User: The target is the bacterial tRNA methyltransferase TrmO: MRSGKARAESNPTTQPPNPLTIVFTPIGYVENDFDAPATPETIAATESRIVVAPEFVAGLTGLEAGQRVMVVFHFHLVQSYSLLQHPRGDRSRPRQGVFALHTPYRPNPIGVTVVDLLSVEGNVLRVRGLDALNGTPVLDIKLESANLLGK

My starting design is a 73-residue minibinder: GISEEELKKMSKEELIKALDKLMDEHPELEDAYSNAMYFAGMYEESGDEEKLKEFLIELIMEFQKKIEKEEKQ

Predicted complex (target, then binder):
């Protein structure tokens, strides 16, 4: 059935309440030269483009060069996770729960990075400091805030 | 700091431990270098241990240079 998922129960014409699965629609994707791992200094110095799908372009209204923006993206190449992991891969440290760590190897591998917005031209944002590989799906963009939930 | 020549003699496990120690001593740099460990995982999944070690060495060298600049201020 589904890979690694709990098995489905019976499937009558009337379905039970909504499943626990949620579906996000990417608003766009990343274009850059990162086809392979890069160091933090290289990432900080490199420009990326966020190419926004046409149906979402109106949502870019009000974004301007010089702002700092939070990019929410999917670590789409992550295929596994553990609920208990050694911090930073150091096996000499006791394991901790995945939610106490920043590892991308988690149930929902979402990345969140604040970047410098260099320009907005049509459906394309140029940014600096995005630590995402070429082709990474972008889920959301927000102006930087000191408290995301309190904005 | 550990020279590149010395780092090249270290095992994968020793390199990971060295990088972890640097992040532990300098938590202000941890987020940037933790995300780099995601990229290192891609080499591990492909089985390219030589590229994995080369990348870990590059990370450690870069980290040590940042520390040295901050300590001279």
């Amino acid at each position: 059935m589904r890979s690694g998922k709990a098995r489905a129960e019976s499937n009558p014409t009337t379905q039970p309440p909504n499943p626990l699965t949620i579906v996000f629609t990417p608003i766009g994707y990343v274009e850059n030269d990162f086809d392979a791992p890069a160091t933090p200094e290289t990432i900080a110095a490199t420009e990326s483009r966020i190419v926004v799908a046409p149906e979402f372009v109106a949502g870019l209204t009000g974004l301007e060069a010089g702002q700092r923006v939070m990019v929410v993206f999917h670590f789409h190449l992550v295929q596994s996770y553990s609920l208990l992991q050694h911090p930073r891969g150091d096996r000499s440290r006791p394991r901790q729960g995945v939610f106490a760590l920043h590892t991308p190897y988690r149930p929902n591998p979402i990345g969140v990075t604040v970047v410098d917005l260099l320009s907005v031209e049509g459906n394309v944002l140029r940014v600096r400091g995005l630590d995402a590989l070429n082709g990474t799906p972008v889920l959301d963009i927000k102006l930087e805030s000191a408290n995301l939930l309190g904005k | 700091g550990i020279s590149e020549e010395e780092l090249k003699k270290m095992s994968k496990e020793e390199l990971i431990k060295a990088l972890d120690k640097l992040m532990d001593e300098h938590p202000e740099l941890e987020d940037a270098y933790s995300n780099a460990m995601y990229f290192a995982g891609m080499y591990e999944e492909s089985g390219d241990e030589e590229k994995l070690k080369e990348f870990l060495i590059e990370l450690i060298m870069e980290f040590q240079k940042k520390i040295e600049k901050e300590e001279k201020q």

How does it sit?

Reply: All structures and binding effects here are computed by a model, with nothing measured. Binder helix 2 faces the target loop carrying R88, D90 and R93. Helix 3 runs across target P37, P40, F75, P104 and L133, and helix 4 lies along target A38, T39 and E41.

User: My colleague thinks D24F+Y38P binds more poorly than the start. Do the predictions agree?

Reply: Yes, predicted binding is far worse, with no reliable pose. The edits remove salt bridges to target R88 and R93 and a ring resting on target F75, V78 and P104. Proline may also distort helix 3.

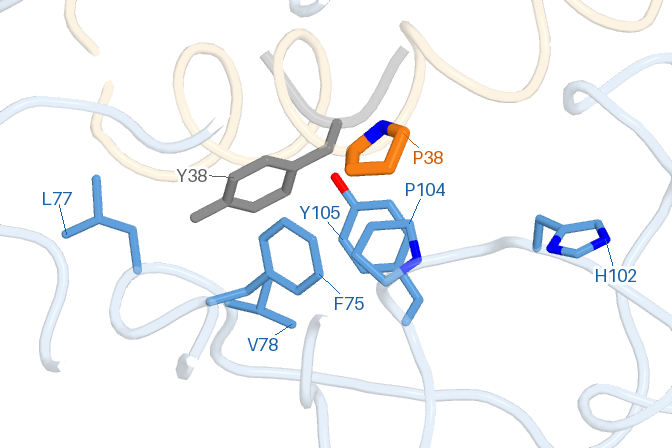
Y38P near target F75, V78 and P104, with the old side chain gray, the new one orange and target residues blue. Only one of the repeated predictions is pictured each time, with dashes for its possible hydrogen bonds; a bond that most other predictions lack is treated as absent in the text.

User: Following Y38W+L59D, how does the binder compare with the running best, the starting design?

Reply: It is predicted to bind far worse, and the model cannot place it confidently. Tryptophan may be too bulky for the tyrosine's site, while aspartate puts a charge where leucine touched target T39. Either could be responsible.

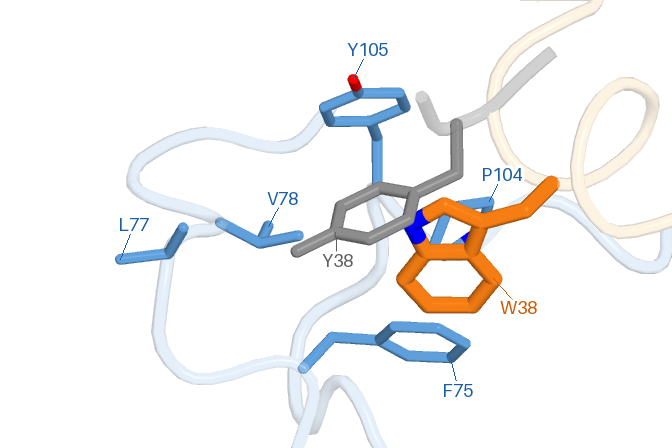
Y38W overlaid on the earlier pose, near target F75, L77 and P104.

User: Does D20N+F55N make the binder stickier?

Reply: No, it is predicted to be far less sticky, and its pose is uncertain. Binder N20 lacks the charge that paired with target R88 and R93, and N55 replaces a ring lying against target P37, A38 and T39.

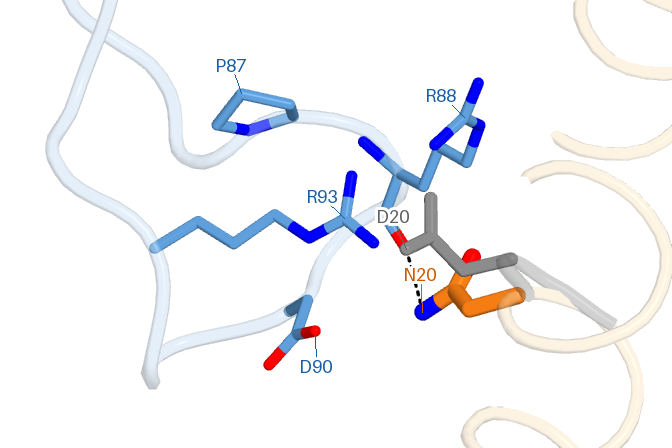
D20N near target R88, D90 and R93.

User: Would E30R+S34Q disrupt binding?

Reply: Yes, severely in the prediction, leaving no dependable pose. Binder E30 forms a salt bridge with target R88, so arginine probably turns attraction into repulsion. Binder S34 only grazes R88, though glutamine's extra bulk may matter too.

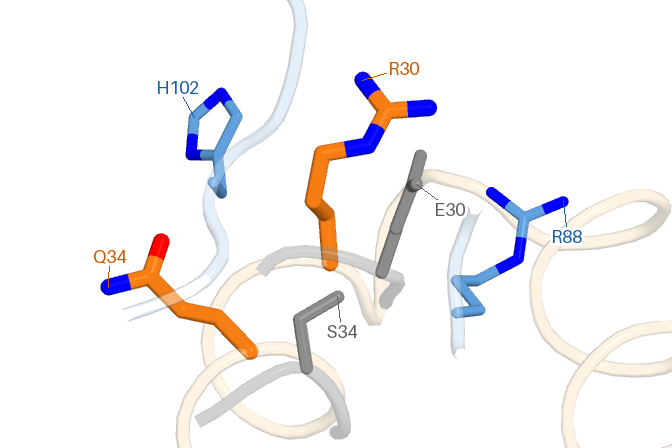
E30R and S34Q overlaid on the earlier pose, near target R88 and H102.

User: Is K17Y+M42E+L59T a poorer binder, as my colleague suspects?

Reply: Yes, far poorer by prediction, with no settled placement. Binder K17 hardly reaches the target, but M42 rests on target L133, a greasy partner unlikely to suit glutamate. Binder L59, against target T39, also shrinks.

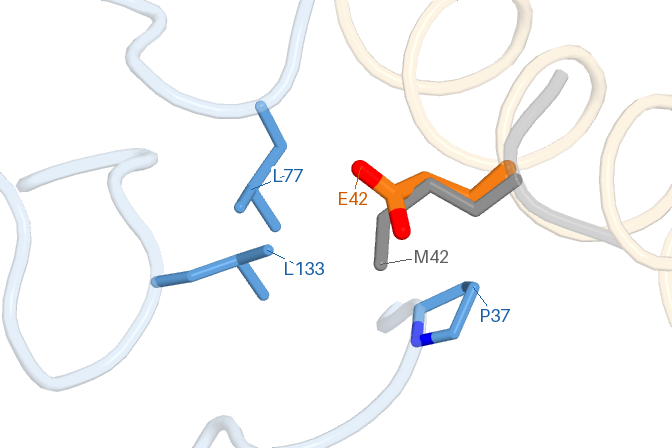
M42E overlaid on the earlier pose, near target P37, L77 and L133.

User: How does N35P+F55L compare?

Reply: Predicted binding is far weaker, without a trustworthy pose. Proline removes the hydrogen bond to target D131 and may kink helix 3. Leucine keeps binder position 55 hydrophobic but lacks the flat ring.

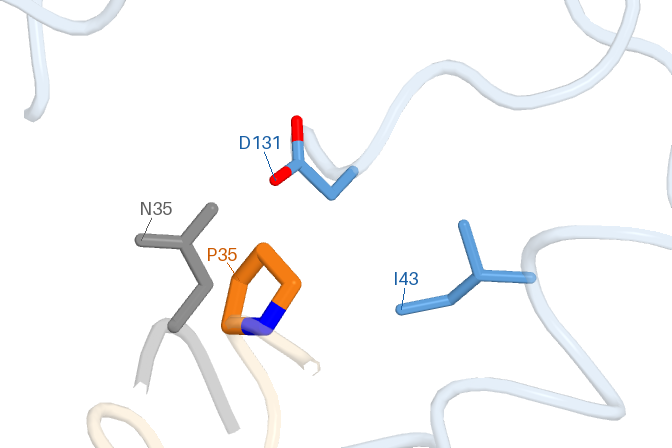
N35P overlaid on the earlier pose, near target I43 and D131.

User: Is the binder stickier with K17S+F55V?

Reply: No, it is modelled as far less sticky and finds no convincing pose. Since binder K17 only brushes target D90 and S92, the likelier cause is valine covering less of target P37, A38 and T39.

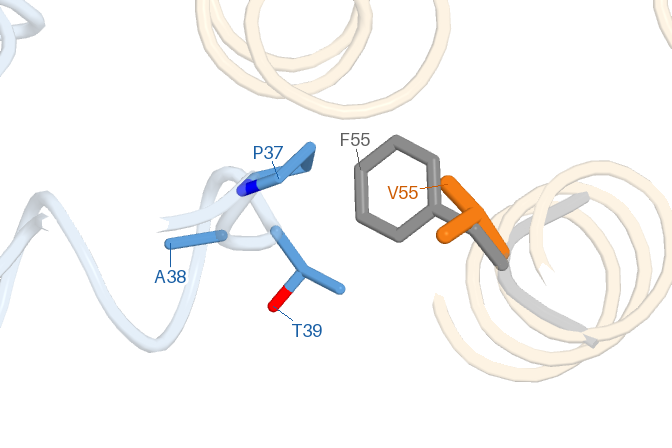
F55V overlaid on the earlier pose, near target P37, A38 and T39.

User: Would D20S+A32R+N35S disrupt binding?

Reply: No, it greatly enhances predicted binding and becomes the running best. Binder D20 paired with two arginines but sat near the like charge of target D90. Serine removes that conflict and hydrogen bonds to target R88, D90 and R93.

Binder A32 touched only target P40, whereas R32 adds salt bridges to target E41 and D131 and a hydrogen bond to the G129 backbone. Binder S35 bonds to both the side chain and backbone of D131, and binder Y33 shifts from target P40 to R88 and H102. Better charge matching plausibly helps, but no single edit can take the credit.

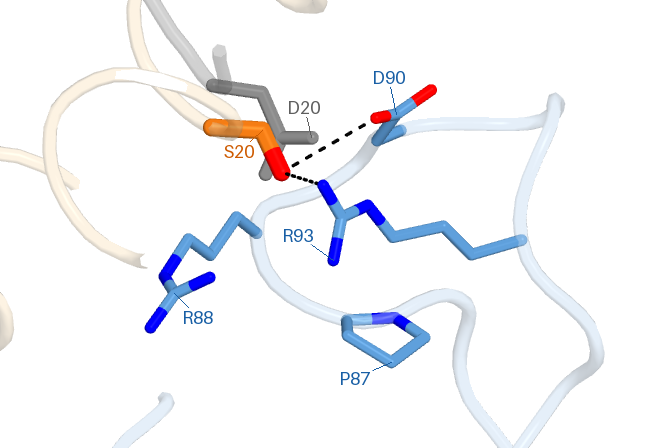
D20S near target R88, D90 and R93.

User: My colleague expects E30D+Y38R to bind more poorly than this running best. Is that so?

Reply: Yes, predicted binding falls steeply. Binder D30 still pairs with target R88 but loses a hydrogen bond to H102. Binder R38 keeps target F75 but gives up L77, V78 and P104, forming a salt bridge with D131. Meanwhile binder R32 loses its links to target E41 and G129. The new charge pair seems a poor trade for aromatic packing.

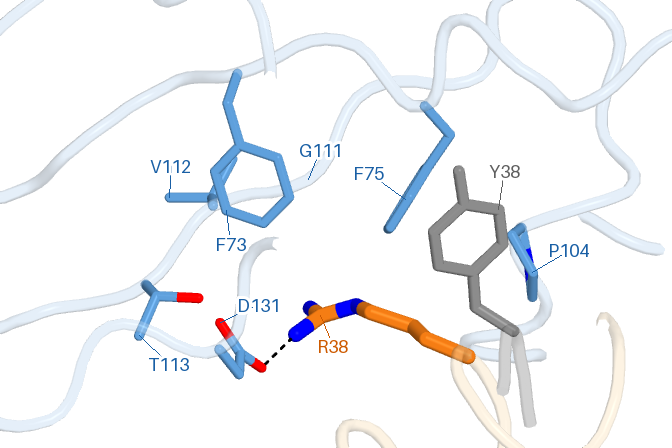
Y38R near target F75, P104 and D131.

User: Following F39L+M42I, how does the binder fare?

Reply: It is predicted to bind better, and both edits are kept. Binder L39 touches the same target residues as phenylalanine did: P37, P40, I43 and L133. Binder I42 keeps target P37 and swaps L133 for L77. Branched side chains may fit this hydrophobic patch more snugly, though the contacts do not clearly explain the gain.

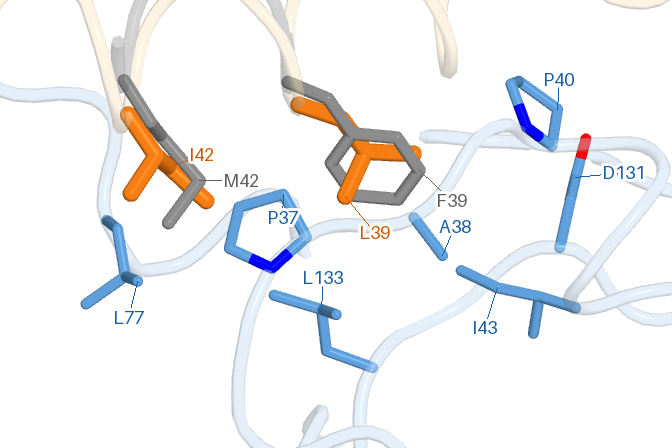
F39L and M42I near target P37, P40, I43, L77 and L133.

User: Does M37E+E62Q make it stickier?

Reply: Yes, stickier in the prediction, so this is the new running best. Binder M37 touched target P104 and bonded through its backbone to Y105. Glutamate lies along target T103, P104 and Y105 and hydrogen bonds to T103. Binder Q62 keeps the hydrogen bonds to target T39 and T42 while shedding a negative charge near target E41. Either edit could contribute.

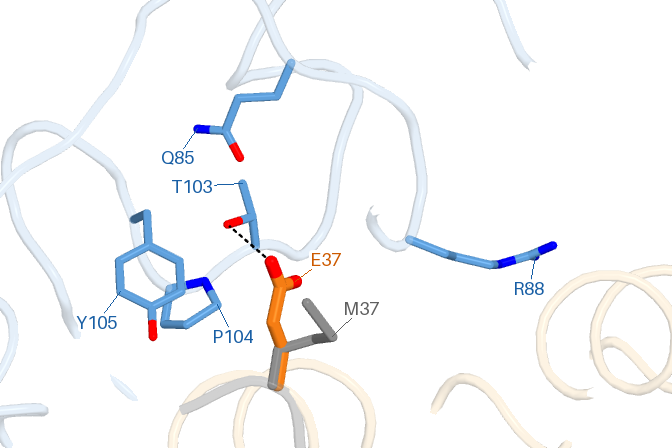
M37E near target T103, P104 and Y105.

User: Would Y33W+S34A disrupt binding?

Reply: No, predicted binding looks undisturbed, and the running best stays. Binder W33 rests against target R88 as tyrosine did. Binder A34 still touches target F75 but loses a hydrogen bond to the H102 backbone, which therefore seems dispensable in this pairing.

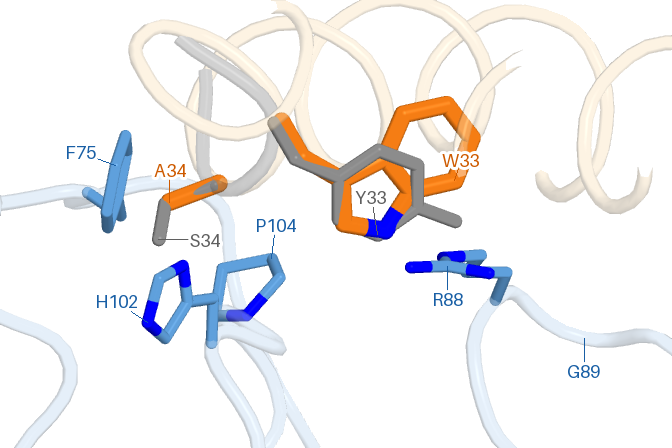
Y33W and S34A near target F75, R88 and H102.

User: Does E30K+E58H bind more poorly, as my colleague believes?

Reply: Yes, it is predicted to be weaker. Binder K30 loses the salt bridge to target R88 and the contact with H102, finding no lasting partner. Binder H58 still touches target T39, so the charge reversal at position 30 is the likelier cause.

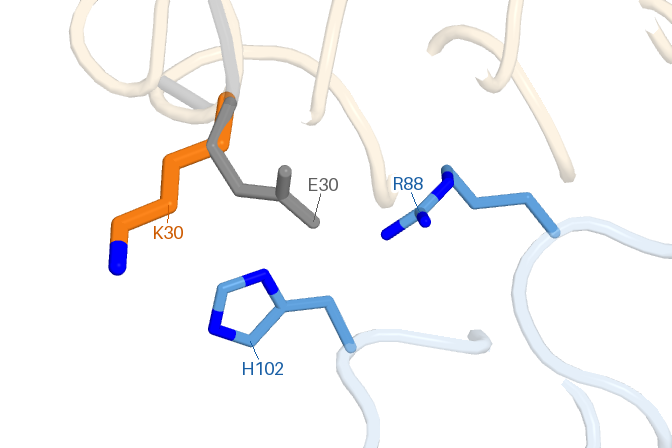
E30K near target R88 and H102.

User: How does L39M+F55R+E58S compare with the running best?

Reply: Its predicted binding is far worse, with no credible pose. Flexible methionine replaces leucine in the patch around target I43 and L133, arginine replaces the ring on target A38 and T39, and serine offers T39 less surface. Their effects cannot be separated.

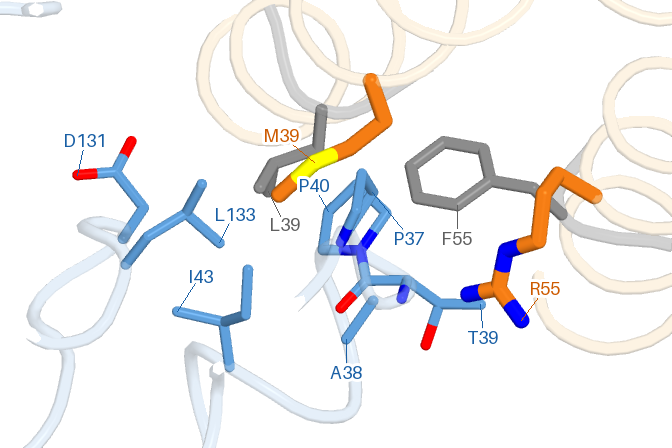
L39M and F55R near target A38, T39, I43 and L133.

User: Is S20H+S34F+E45V stickier?

Reply: No, the model makes it less sticky. Binder H20 still touches target R88 but loses serine's hydrogen bonds to R88, D90 and R93. Binder F34 gains contact with target T103, P104 and R106 while losing the bond to H102, and position 45 scarcely meets the target either way. The added packing apparently cannot offset the lost polar contacts.

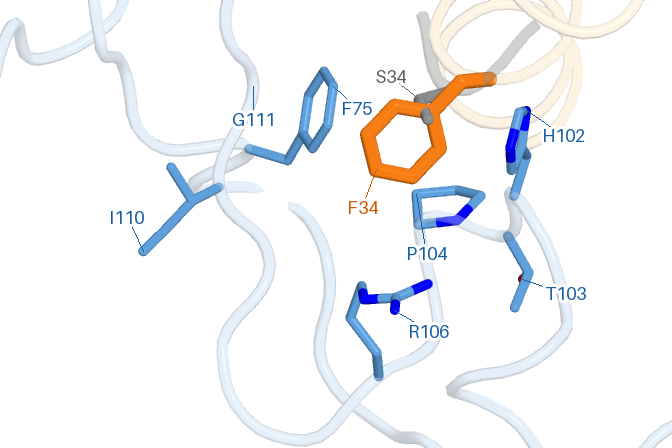
S34F near target F75, H102, P104 and R106.

User: Would E37A+F55E disrupt binding?

Reply: Yes, predicted binding weakens, though a pose survives. Binder A37 keeps target P104 and forms a backbone bond to Y105, but loses T103. Binder E55 still touches target A38, and trades packing against T39 for a hydrogen bond to its backbone. Both losses may count.

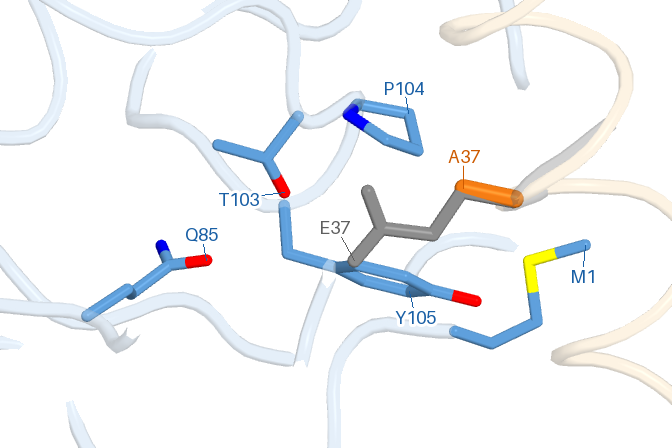
E37A near target T103, P104 and Y105.

User: My colleague thinks D24N+E45K binds more poorly. What is your view?

Reply: Predicted binding is comparable, so the running best stands. Binder N24 replaces the salt bridges to target R88 and R93 with hydrogen bonds, suggesting that a neutral polar group can serve here. Binder K45 stays at the fringe of the interface.

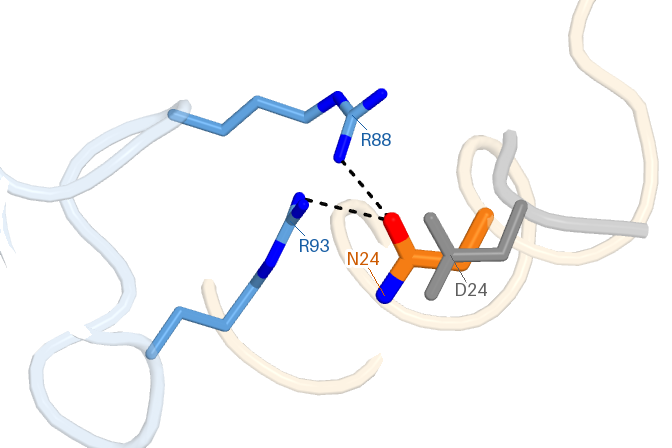
D24N near target R88 and R93.

User: Which design is best overall?

Reply: The one carrying D20S+A32R+N35S+M37E+F39L+M42I+E62Q, which has a confidently modelled interface and is predicted to bind far better than the start: GISEEELKKMSKEELIKALSKLMDEHPELEDRYSSAEYLAGIYEESGDEEKLKEFLIELIMQFQKKIEKEEKQ

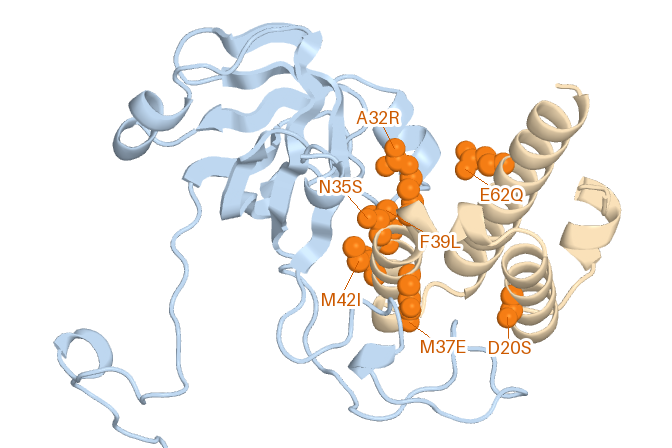
The final complex, with the target pale blue, the binder pale orange and side chains that differ from the start as orange spheres.

User: What does this target want from a binder?

Reply: Edits always came in groups, so preferences at single positions are inferences. Around target R88, D90 and R93, the predictions favor serine at binder position 20, aspartate or asparagine at 24, glutamate at 30 and an aromatic ring at 33. Near target E41 and D131, they favor arginine at binder position 32 and serine at 35. Binder E37 suits target T103, and Q62 suits target T39 and T42.

The favored hydrophobic contacts are binder Y38 against target F75, L77, V78 and P104, binder L39 and I42 around target P37, and binder F55 against target A38 and T39. Every variant replacing Y38 or F55 fares worse. The predictions also argue against a positive charge at binder position 30, a charge at 42, and proline within helix 3.